Substitutions in a nanobody against a RelE/ParE family toxin

The target is a bacterial type II toxin-antitoxin system RelE/ParE family toxin.

Target sequence: MRIFKTRHFQRWVRKTALSDAALRKAVQEMTAGLIDTDLGGGVVKKRIGLAGRGKRGGARTLVATNKGNRWFFLFGFEKSERDNIGGDELQALQAYAADLLLLSAAHLDAAVADGALLEITDD

Starting nanobody, numbered sequentially along its chain: EVQLQASGGGLVQAGGSLRLSCAASGSIFGIPGKAWYRQSPGKERELVAKSIGGKTSYADSVKGRFTISNDAAKNTVDLQMNSLKPEDTAVYYCNAESLIFRGARISVESVWGQGTQVTVSS

All structures and binding effects described here are computed, and none is measured.

1. The binder's P32, in CDR1, rests on target helix residues A95 and Y96. Does P32D leave binding unchanged? Yes, predicted binding is about the same, and the starting design remains the reference, the best design so far. The aspartate lies against target A92. Binder F29 gains contact with target Y96 and L100, while binder I52 and A72 lose target A95 and H107 respectively, so gains and losses may cancel.

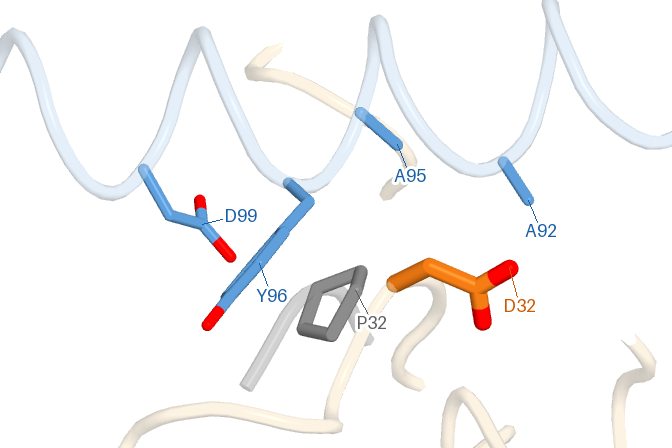
P32D beside target A92, A95, Y96 and D99, with the old side chain gray, the new one orange and target residues blue. Throughout, dashed lines are the polar contacts of just the one model drawn; the discussion ignores those that don't recur across predictions.

2. Does P32I, replacing the same proline on target A95 and Y96, improve complementarity at the interface? Yes, predicted binding improves greatly, and this design becomes the reference. Isoleucine keeps those contacts and adds target A92. Its branched, nonpolar side chain probably covers this helix face better, outweighing the loss of binder K34's salt bridge to target D99 and binder A72's contact with target H107.

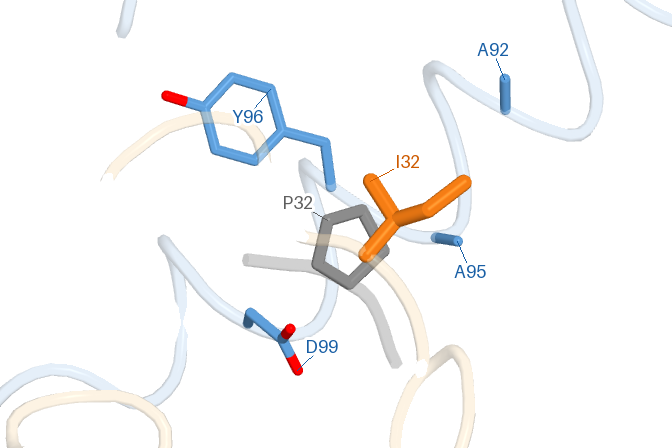
P32I with target A92, A95, Y96 and D99.

3. In CDR2, binder G53 only grazes target A95 and A98. Does G53R leave affinity intact? No, modelled affinity drops. The arginine leans on target A95 and hydrogen-bonds to the backbone of target Q91. These added contacts do not explain the decline, though the loop may depend on glycine's small size or backbone freedom.

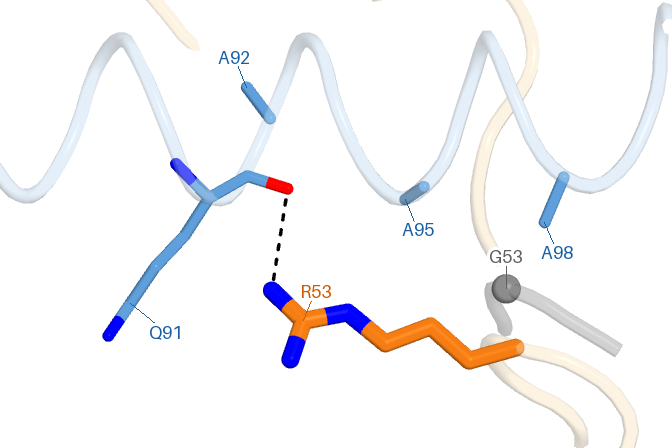
G53R near target Q91, A92, A95 and A98.

4. Binder G30, in CDR1, makes scant contact with target Y96. Would G30N strengthen the binder's grip? Yes, binding is predicted to strengthen, and N30 joins I32 in the reference. The asparagine forms a hydrogen bond to target Y96, which likely matters more than the contact lost between binder A73 and target H107.

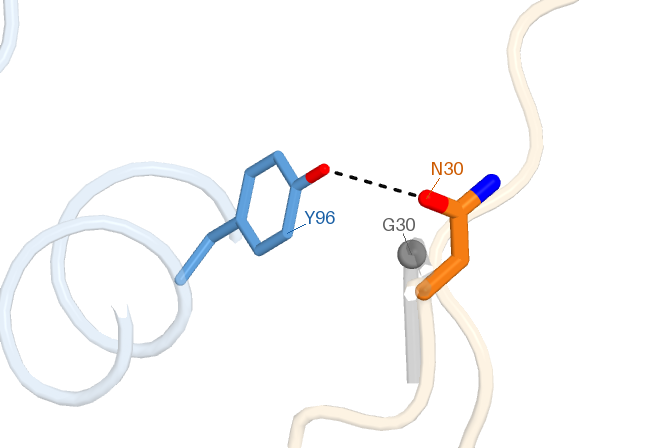
G30N next to target Y96.

5. Does G53D, at the binder glycine that skims target A95, A98 and D99, leave binding unchanged? No, computed binding goes down. The aspartate sits against target A95. Its charge may be unwelcome near target D99, but since arginine also does worse here, the simpler inference is that this position prefers glycine.

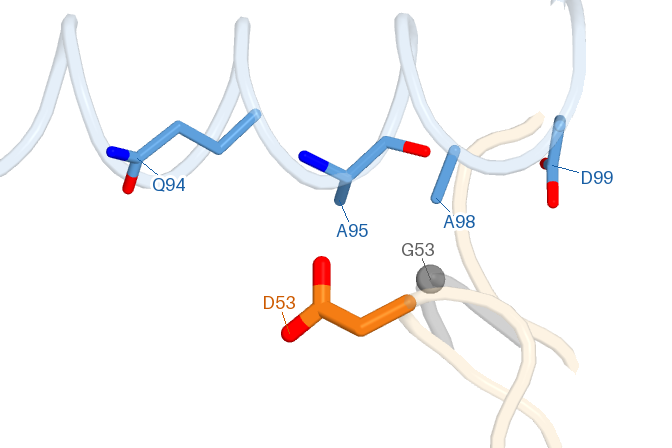
G53D with target Q94, A95, A98 and D99.

6. In CDR3, binder I106 nestles against target F75, E89 and L93, with a backbone hydrogen bond to E89. Does I106K improve the fit? No, predicted binding worsens sharply. The variant cannot be placed reliably on the target, so its contacts are unknown. A charged group probably suits the nonpolar F75 and L93 poorly, even with the acidic E89 nearby.

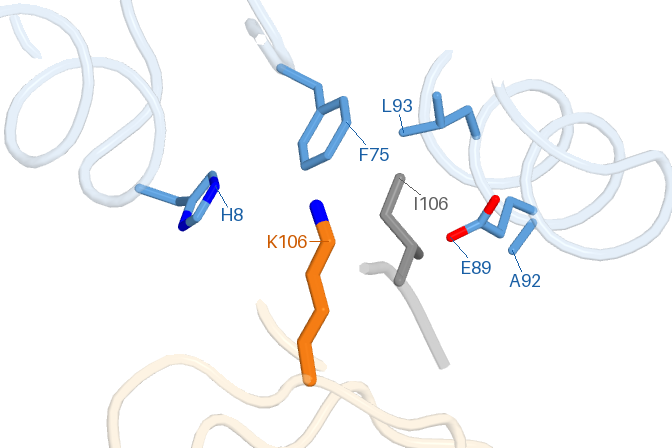
I106K laid onto the earlier design's pose, with target H8, F75, E89, A92 and L93.

7. Binder I32 covers target A92, A95 and Y96. Does I32P, which restores the starting residue with N30 now present, leave affinity intact? No, expected affinity falls steeply, and no dependable bound arrangement emerges. Although there are no contacts to interpret, the result agrees with round 2 and suggests that N30 cannot make up for losing the isoleucine.

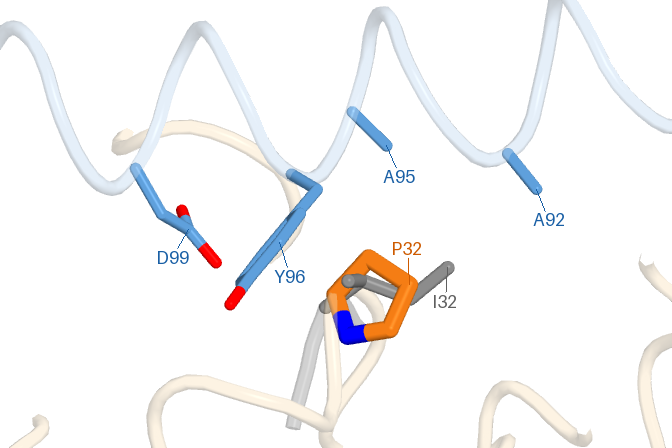
I32P alongside target A92, A95, Y96 and D99.

8. Binder I31, in CDR1, only brushes target D99. Would I31Y tighten the grip? No, the modelled grip is far weaker. Tyrosine itself hardly reaches D99, but its surroundings shift. Binder K34 gains a salt bridge and G54 a backbone hydrogen bond to target D99, and binder F29 gains a backbone hydrogen bond to target Y96. Meanwhile binder N30 loses its bond to Y96, F29 leaves target L117, and I52 leaves target A95. The isoleucine may therefore help shape the loop.

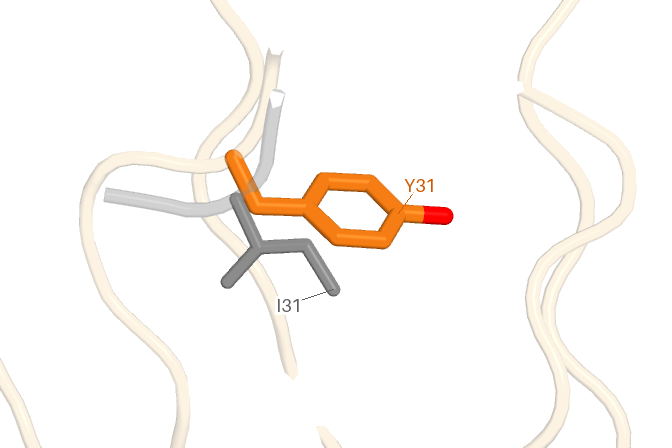
I31Y, with no target residue close enough to be drawn.

9. The ring of binder F101, in CDR3, lies against target H8 and F75. Does F101Y leave binding as it is? No, predicted binding declines. Tyrosine keeps both partners, but binder R105 loses its packing against target R82, and the hydrogen bond from binder N30 to target Y96 gives way to a backbone bond from F29. The added hydroxyl may be hard to accommodate, nudging the binder out of position.

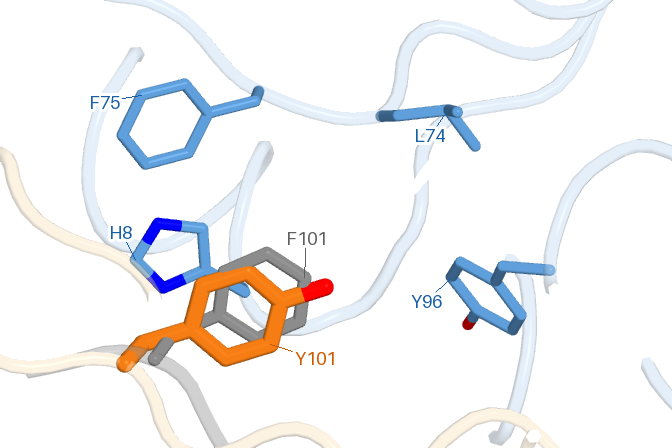
F101Y among target H8, L74, F75 and Y96.

10. Does I32W improve complementarity where the binder's isoleucine meets target A92, A95 and Y96? No, computed binding is much worse. Tryptophan gives up those contacts and only grazes target D99, while binder F29 comes away from target Y96, L100 and L117. The double ring is probably too large for the space and displaces CDR1.

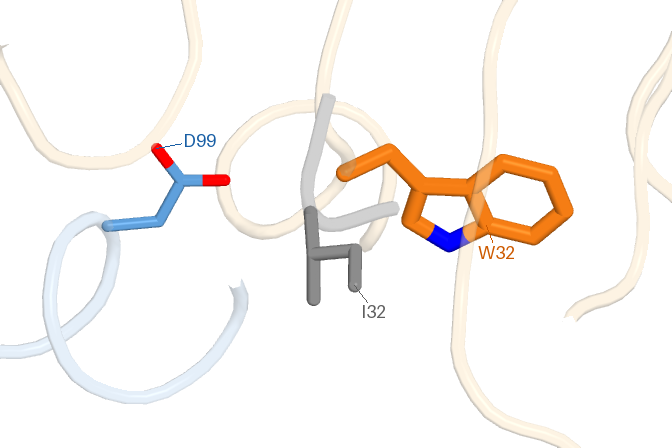
I32W near target D99, with the old binder laid onto the new pose.

11. Binder G54, in CDR2, lightly touches target A98, D99 and L102. Does G54Y preserve affinity? No, affinity is predicted to drop. The tyrosine settles against target A98 and L102, so the contacts alone do not account for the loss. As at position 53, the loop may need glycine's flexibility.

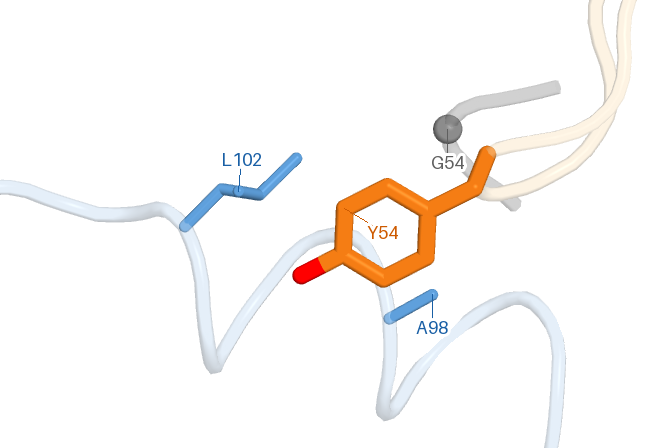
G54Y beside target A98 and L102.

12. In CDR3, binder A104 contacts target E81 and makes a backbone hydrogen bond to target R82. Would A104P strengthen the hold? No, modelled binding stays roughly where it is, and the reference keeps alanine. Proline retains the hydrogen bond and rests on R82 instead of E81, apparently an even trade.

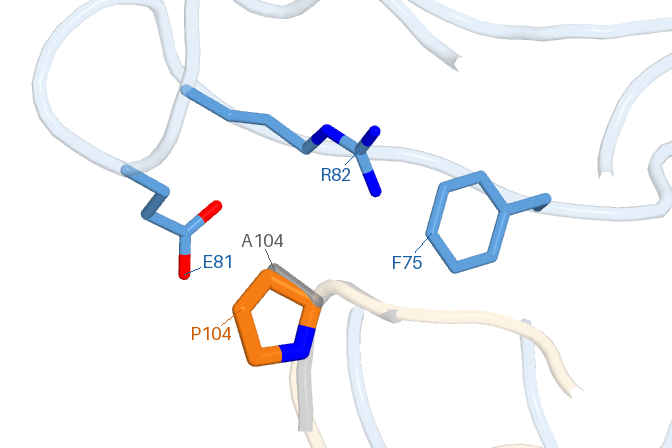
A104P with target F75, E81 and R82.

13. Does I32L, which puts an isomer in place of the binder isoleucine on target A92, A95 and Y96, leave binding unchanged? No, predicted binding goes down. Leucine keeps A92 and Y96 but misses A95, and binder N30 loses its hydrogen bond to Y96. Binder F29 and G53 gain backbone bonds to target Y96 and D99 respectively, and binder A73 meets target H107, evidently without compensating. Where the side chain branches seems to matter.

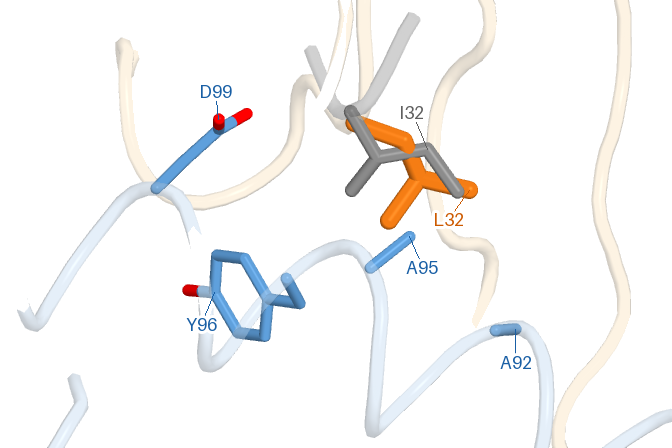
I32L against target A92, A95, Y96 and D99.

14. Binder L99, in CDR3, sits on target A92 and Y96. Does L99Y make the surfaces fit better? No, computed binding worsens greatly. Tyrosine keeps only Y96, and binder F29, N30 and I52 lose their respective links to target L117, Y96 and A95. The larger ring likely crowds the helix and loosens the neighboring loops.

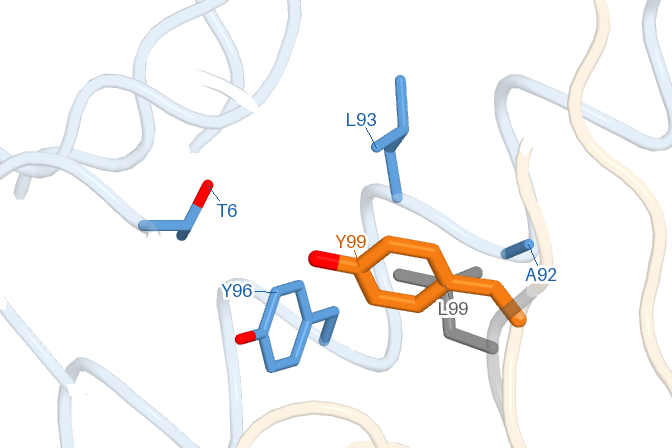
L99Y with target T6, A92, L93 and Y96.

15. Binder N30 hydrogen-bonds to target Y96. Does N30F leave affinity intact? No, expected affinity drops. Phenylalanine scarcely meets Y96, although binder F29 gains a backbone hydrogen bond to it and binder A72 reaches target D99. Together with round 4, this suggests that position 30 benefits from asparagine's polar amide, which neither glycine nor phenylalanine supplies.

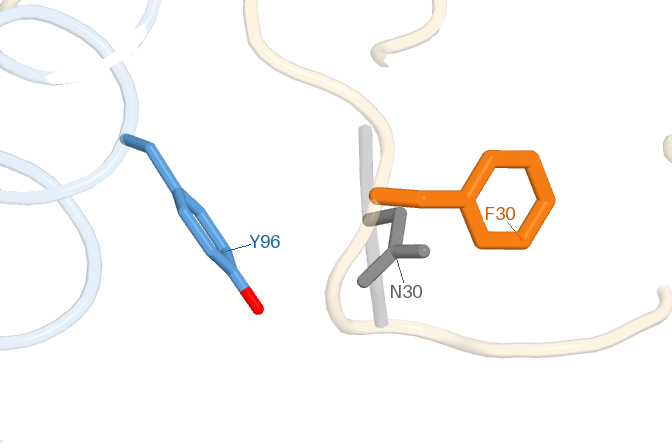
N30F next to target Y96.

16. Would I32F give the binder a firmer grip than isoleucine has on target A92, A95 and Y96? No, the predicted grip weakens. Phenylalanine touches the same residues, but target Y96 loses both its packing with binder F29 and its hydrogen bond with binder N30. The ring seems to fit at its neighbors' expense, a milder form of the crowding inferred for tryptophan.

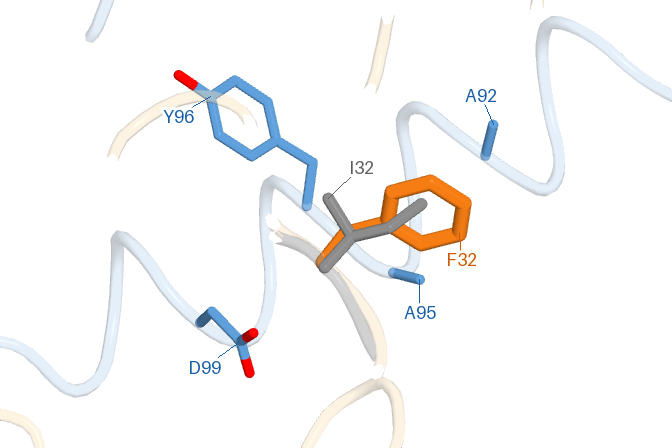
I32F beside target A92, A95, Y96 and D99.

17. Does L99I, at the binder leucine resting on target A92 and Y96, leave binding unchanged? No, computed binding goes up, and the substitution enters the reference. Isoleucine keeps those partners and adds target L93, while binder F101 now reaches target L93 and Y96. Branching closer to the backbone probably lets this part of CDR3 sit more snugly on the helix.

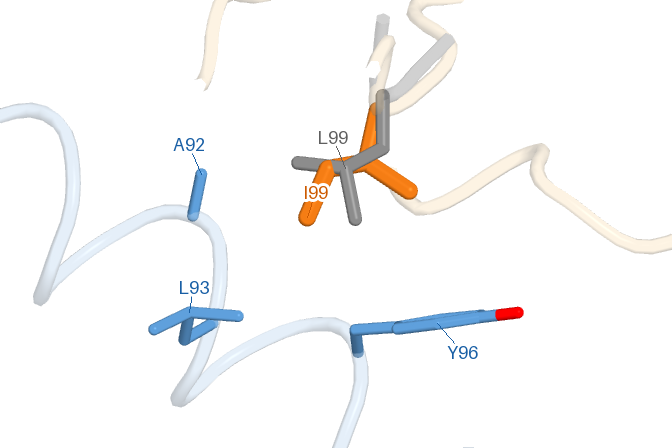
L99I with target A92, L93 and Y96.

18. Binder I106 lies on target F75, E89 and L93 and has a backbone hydrogen bond to E89. Does I106M improve complementarity? No, modelled binding worsens, and the reference keeps isoleucine. Methionine makes the same contacts, so they leave the difference unexplained. Its more flexible chain may cost more to hold in place.

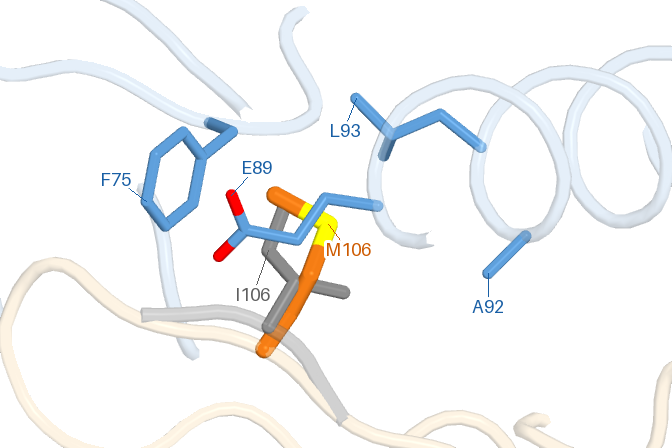
I106M among target F75, E89, A92 and L93.

The best design overall is that of round 17, P32I+G30N+L99I. It is predicted to bind far better than the starting nanobody, and its interface is modelled with confidence.

Final sequence: EVQLQASGGGLVQAGGSLRLSCAASGSIFNIIGKAWYRQSPGKERELVAKSIGGKTSYADSVKGRFTISNDAAKNTVDLQMNSLKPEDTAVYYCNAESIIFRGARISVESVWGQGTQVTVSS

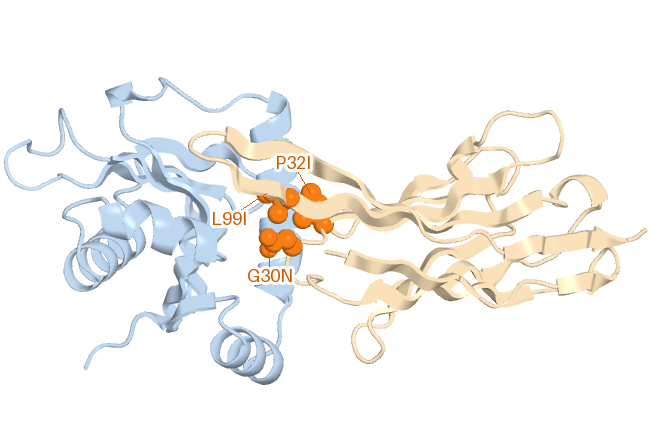
The whole final complex, with the target pale blue, the binder pale orange and the side chains of P32I+G30N+L99I as orange spheres.

The predictions favor a binder that covers the target helix face of A92, L93, A95 and Y96 with compact, branched, nonpolar side chains. Isoleucine does best among the residues tried at binder positions 32 and 99, ahead even of leucine. It is also preferred at position 106, against target F75, E89 and L93.

Target Y96 is the hub of the modelled interface, met by binder F29, I32, I99 and F101 and hydrogen-bonded by the small polar side chain of N30. Phenylalanines flank this core: binder F29 lies in a nonpolar patch including target L100, L103 and L117, and binder F101 reaches target H8 and F75. Binder I52 adds contact with target A95, and backbone hydrogen bonds tie binder positions 104 and 106 to target R82 and E89. Position 104 accepts alanine or proline. F29 and I52 are never substituted, so their value is inferred from contacts alone.

The predictions disfavor aromatic rings at binder positions 30, 31, 32 and 99, proline or aspartate at 32, an added hydroxyl at 101, and lysine or methionine at 106. They also favor keeping the glycines at 53 and 54, where the larger side chains tried make new contacts yet lower the predicted affinity.